Minibinder variants against a YdhG-like domain-containing protein

The target is a YdhG-like domain-containing protein from Sphaerotilaceae: MRHLVRSSALVATYFDTLPPAQADIARALQRAVLAAAPDLDQVVKWGNLTFLHDGRHLLAISAHKAHVNLQVFCGAELAGGFPQLDGVGKGMRQLKQRQGQAVDDDLIARLVQACLALKTQSEH

The starting binder has 67 residues: QSLGERIADRLVDEFPEILREMMPKADLDDPAVRREFARDFRRAAREGRGPEWFLSEEQYERILASQ

Here is the predicted structure of the unmutated complex.
Amino acid sequence: MRHLVRSSALVATYFDTLPPAQADIARALQRAVLAAAPDLDQVVKWGNLTFLHDGRHLLAISAHKAHVNLQVFCGAELAGGFPQLDGVGKGMRQLKQRQGQAVDDDLIARLVQACLALKTQSEH
Amino acid sequence: QSLGERIADRLVDEFPEILREMMPKADLDDPAVRREFARDFRRAAREGRGPEWFLSEEQYERILASQ
Repeated sequence: MRHLVRSSALVATYFDTLPPAQADIARALQRAVLAAAPDLDQVVKWGNLTFLHDGRHLLAISAHKAHVNLQVFCGAELAGGFPQLDGVGKGMRQLKQRQGQAVDDDLIARLVQACLALKTQSEH
Repeated sequence: QSLGERIADRLVDEFPEILREMMPKADLDDPAVRREFARDFRRAAREGRGPEWFLSEEQYERILASQ
């Protein structure tokens, strides 16, 4: 696994900036994403824990007051197969993970693999 | 400067509340952070994935109408 030295340090401290409940959810999402795609690069960007594939924004974790979102950069192209995705932009969608709900590892794995499969359809 | 780049600049300068909805932990009061966002959003706009990638149609039209 490759890490940029400064990005690694920021990823390590990202979870320390979160209240414990959000941190637990964010770690569970991170684990599920990396279990499905262990080679993704990680950076903290725009205050979100961001997953990159070949330098491209694939997914991000944003921690909100009462929930944590998994942002799916090309999620509009996946929405037909993933009714759990929410959002209204031209491309980005979100999976909302509420406190008290277990992270669905199988859903995350299918979502990550679908994102990776979209490589040739990322153009406008 | 393209339309997408103009929208990106306005989003950062005039509509920080919209950014906060997508980036709740970003320090938008820090000018260096805002410059980084503007640069990143302008680059994304040139690649065809500017602010409209994240914004609702209503939010996009609101920024557009602010010209």

The site is mostly loops. Target W46 is surrounded by binder M23, A26, F37, D40 and F41, and D40 also forms a salt bridge with target K45. The backbone of binder M22 hydrogen bonds to target N48 and Q71, while binder P24 rests against target S62 and H64. Binder E52 and W53 pair their backbone with target K90 to M92, and W53 also reaches target F73. All structures and binding effects described here are computed, not measured in a laboratory.

For the M22F mutant, predicted affinity rises relative to the start. This residue in binder helix 2 keeps its backbone hydrogen bonds to target N48 and Q71, and the new ring lies against target M92, probably burying more nonpolar surface. This mutant becomes the current lead.

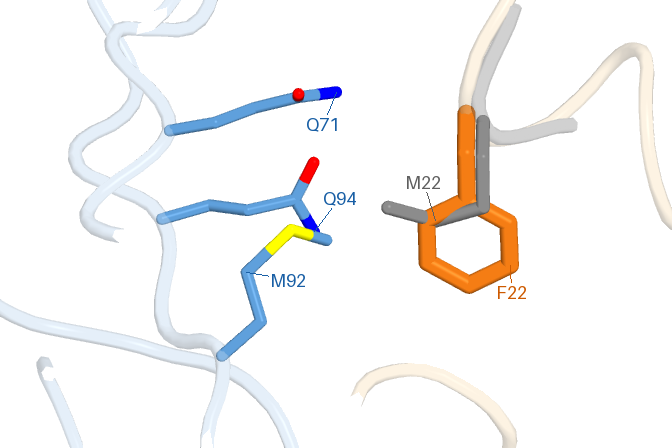
M22F beside target Q71, M92 and Q94, with the old side chain gray, the new one orange and target residues blue. Only one of the repeated predictions is pictured each time, with dashes for its possible hydrogen bonds; the discussion ignores those that don't recur across predictions.

With S56V, interaction with the target is predicted to be disfavoured. The loop serine only grazes target V88, and valine finds no lasting partner. The binder shifts, bringing its R49 against target R56 but losing the contacts of E52 with target K90 and the hydrogen bond from W53 to target F73. A branched side chain may distort this loop, and S56 stays.

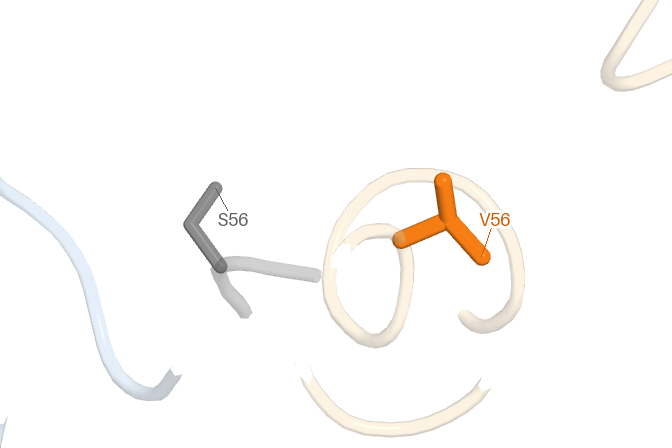
S56V, with no target residue near enough to be drawn.

The modelled interface after P24L and E52K is plausibly far less stable. In the current lead, P24 touches target S62 and H64, and E52 lies along target K90, but the mutant cannot be placed reliably. Losing proline's rigidity or setting one lysine beside another could each be responsible.

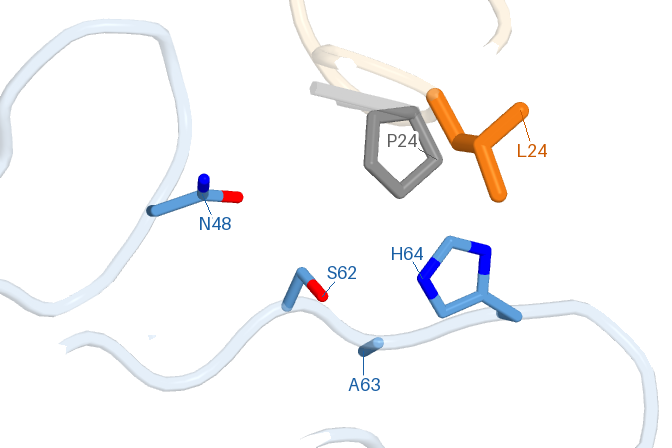
P24L with target N48, S62, A63 and H64.

For the mutant carrying E21M and F41Y, predicted affinity falls steeply. Binder E21 in helix 2 only brushes target H64, whereas F41 in helix 3 sits against target W46. No dependable binding mode emerges. A hydroxyl may be unwelcome in that nonpolar cluster, though the two mutations cannot be separated.

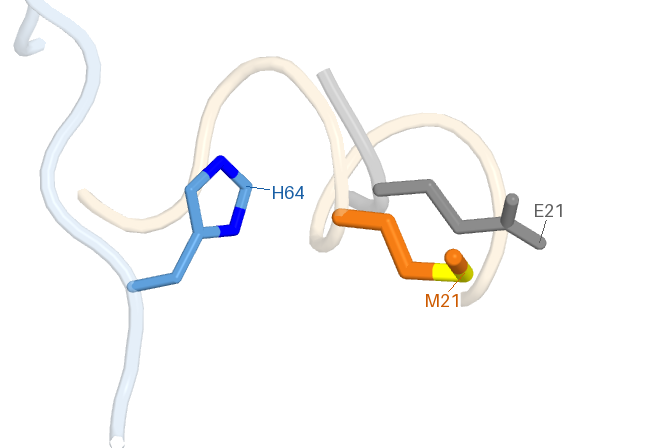
E21M beside target H64.

With K25Y, binding is expected to be disfavoured. This binder loop residue trades contact with target G47 for target L18 and A63. The contacts do not explain why that is a poor exchange, and the lysine is kept.

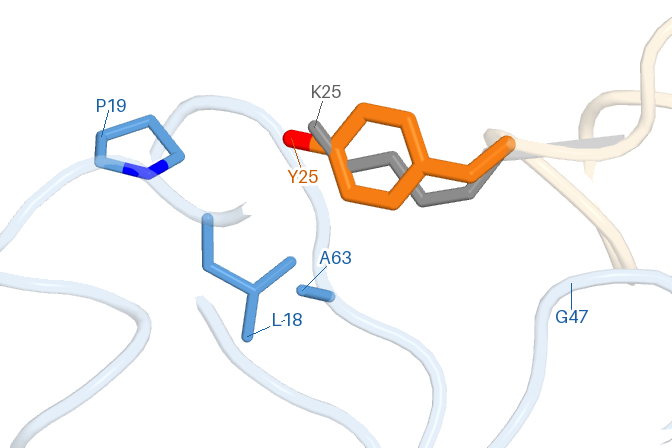
K25Y among target L18, P19, G47 and A63.

After P24Y, the computed interface is plausibly much less stable. Tyrosine keeps target H64 and reaches target K65, but leaves target S62. The binder also gains a backbone hydrogen bond from F22 to target S62 and contact between S56 and target V88. Proline's compact shape or restrained backbone seems to be worth more than these additions.

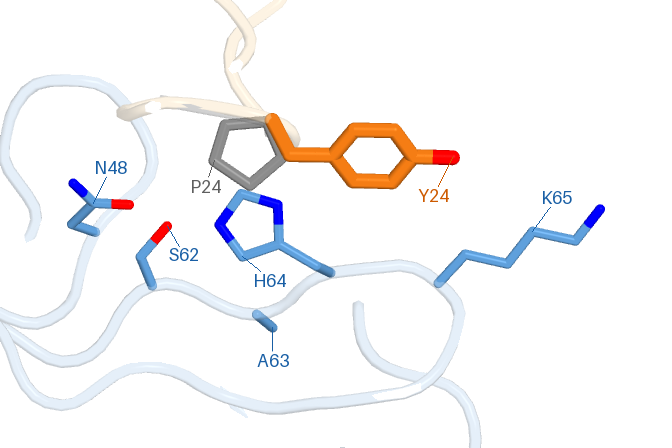
P24Y with target N48 and S62 to K65.

For F37Y combined with E52D, predicted affinity drops far below that of the current lead. Binder F37 normally meets target W46, and E52 meets target K90, but the mutant's position is uncertain. Both changes look conservative, yet the added hydroxyl, the shorter acid or both appear poorly tolerated.

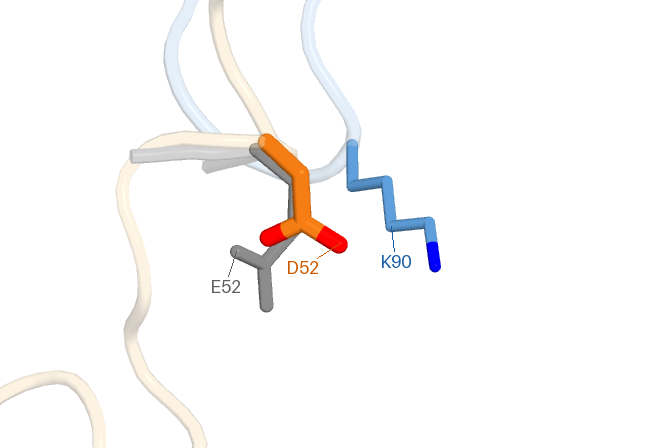
E52D beside target K90.

With M23F, interaction with the target is predicted to be favoured. This binder loop position contacts target W46 both before and after. A flat, rigid ring probably fits the indole better than flexible methionine does. The current lead now carries M22F and M23F.

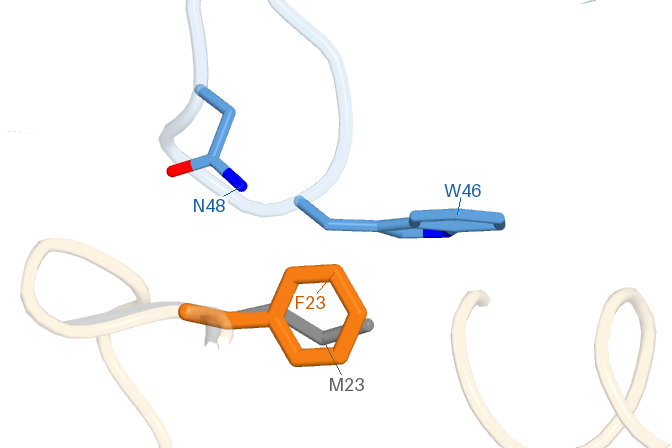
M23F with target W46 and N48.

The interface after L55H and S56Y is modelled as far less stable. The original loop residues barely reach the target, L55 near its V88 and G89 and S56 near its V88. The mutant has no trustworthy placement, so contacts offer no explanation, though the changes might disturb the neighbouring binder segment around W53.

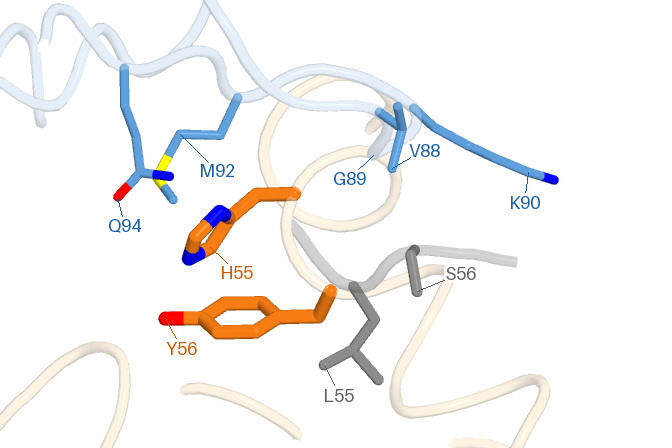
L55H and S56Y with target V88, G89, K90, M92 and Q94.

For the F37D mutant, computed affinity falls. The aspartate in helix 3 still touches target W46 and adds hydrogen bonds to it, and binder A26 gains contact there too. However, binder D40 loses its hold on W46, binder K25 leaves target L18, and binder R49 comes close to the like charge of target R56. The new bonds probably cannot repay these changes and the cost of putting a charge in a nonpolar cluster.

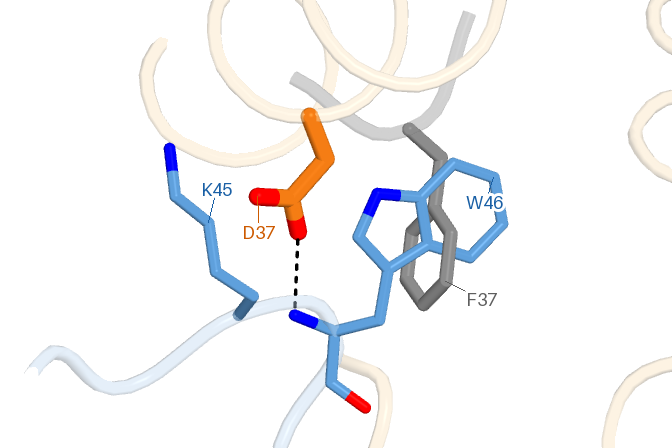
F37D with target K45 and W46.

With W53F and S56Y together, binding is predicted to be strongly disfavoured. Binder W53 normally hydrogen bonds to the backbone of target F73 and lies along target K90 to M92, while S56 skims target V88. No reliable complex is obtained. Phenylalanine lacks the indole NH and tyrosine adds bulk, but this pair alone cannot apportion the loss.

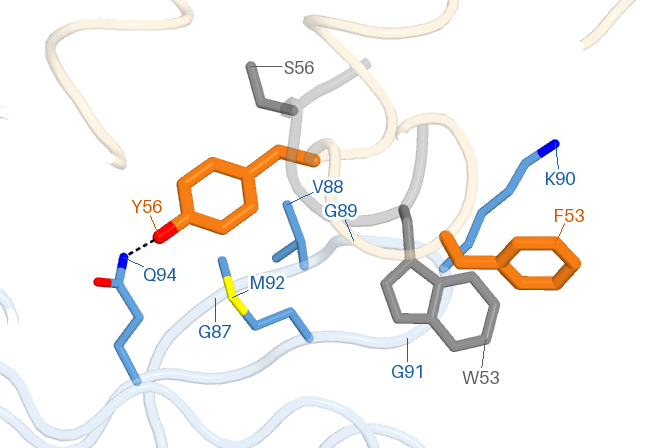
W53F and S56Y with target G87 to M92 and Q94.

After P24V, the modelled interface is plausibly much less stable. Valine keeps target H64 but loses target S62, as tyrosine did. Since a small side chain and a large one both fare badly, the likely requirement is proline's particular geometry.

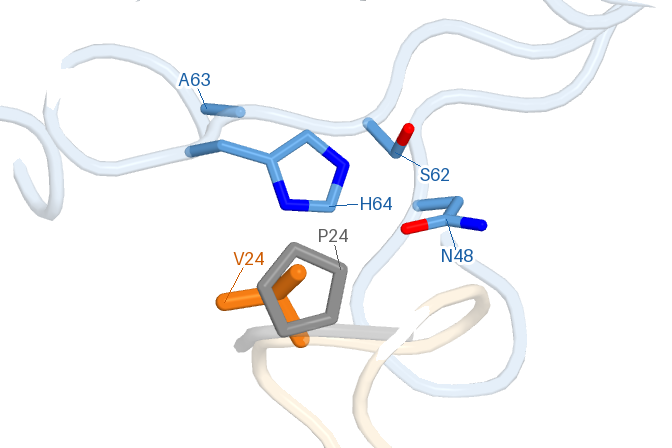
P24V with target N48, S62, A63 and H64.

For the D40N mutant, predicted affinity falls sharply. From binder helix 3, D40 makes a salt bridge to target K45 and both touches and hydrogen bonds to target W46. With asparagine, the binder cannot be positioned with confidence. The two side chains are nearly the same size, which points to the negative charge as the important feature.

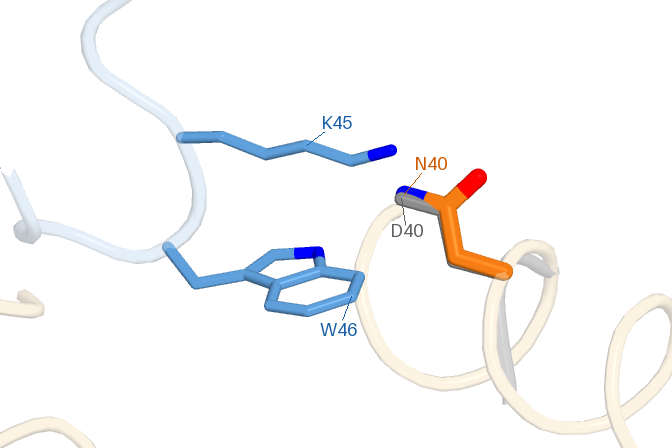
D40N with target K45 and W46.

With P24N and W53S, interaction is expected to be heavily disfavoured. The binder gives up both the proline that meets target S62 and H64 and the indole that spans target F73 and K90 to M92. No convincing arrangement remains, and either loss might be enough.

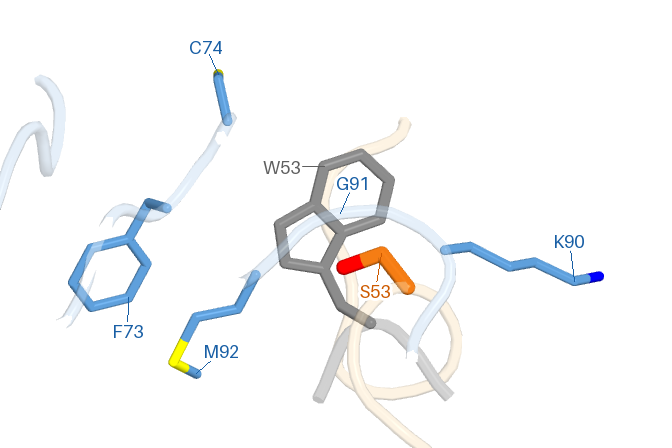
W53S with target F73, C74 and K90 to M92.

The computed interface after I7A and F41L is plausibly more stable. Position 7 in binder helix 1 has no persistent target contact in either form, and leucine at 41 still meets target W46. Binder A26 gains contact with W46, and binder S56 with target V88. Smaller side chains may let the binder settle more closely, though neither mutation can be credited alone. Both join the current lead.

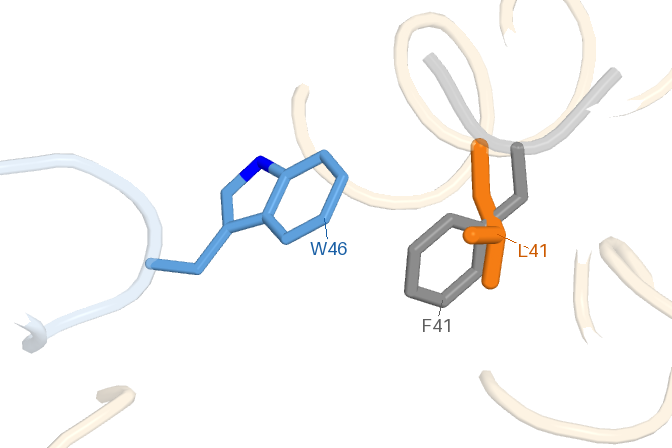
F41L beside target W46.

For W53F alone, predicted affinity falls. Phenylalanine preserves the backbone pairing with target K90 to M92 and touches target F73, G91 and M92, while binder F22 gains contact with target Q94. The hydrogen bond to the backbone of target F73 and the packing against K90 are lost, which suggests that the indole's NH and breadth matter. W53 is retained.

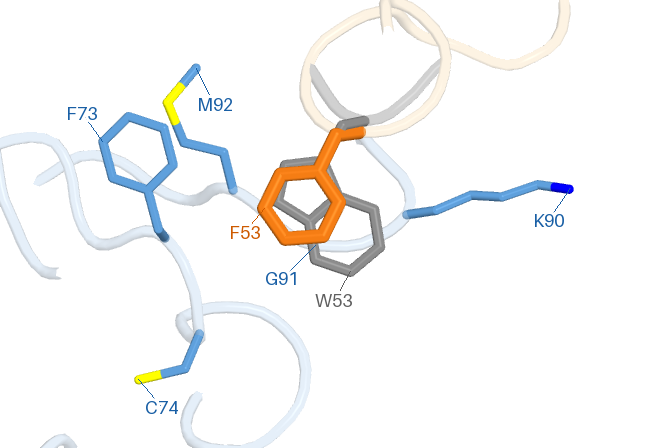
W53F with target F73, C74 and K90 to M92.

The best design carries I7A, M22F, M23F and F41L, and is predicted to bind far better than the start: QSLGERAADRLVDEFPEILREFFPKADLDDPAVRREFARDLRRAAREGRGPEWFLSEEQYERILASQ

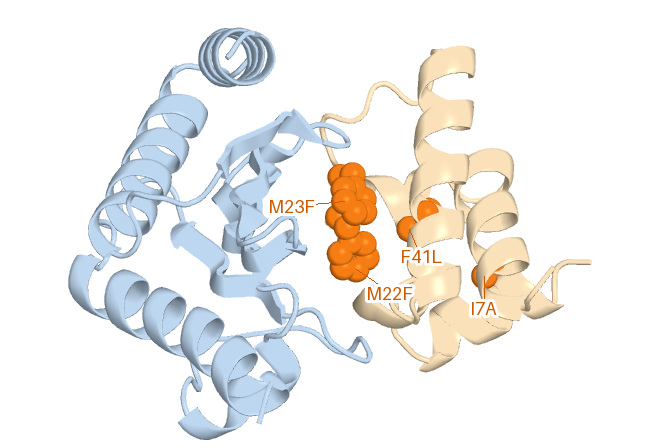
The final complex, with the target pale blue, the binder pale orange and side chains that differ from the start as orange spheres.

The predictions favour a binder that surrounds target W46 with nonpolar side chains: phenylalanine at 23 and 37, and leucine at 41, tested only together with alanine at 7. Beside them, they favour aspartate at binder position 40, next to target K45 and hydrogen bonded to W46. Elsewhere on the binder, they prefer phenylalanine at 22 against target M92, proline at 24 against target S62 and H64, and lysine over tyrosine at 25. Binder E52 and W53 supply the backbone pairing with target K90 to M92, with tryptophan also bonding to the backbone of target F73.

The binder changes to avoid, by the same predictions, are replacing P24, neutralising D40, putting an acid at 37, shrinking W53 and exchanging S56 for valine. Extra contacts are a poor guide at this site when they come at the expense of existing ones.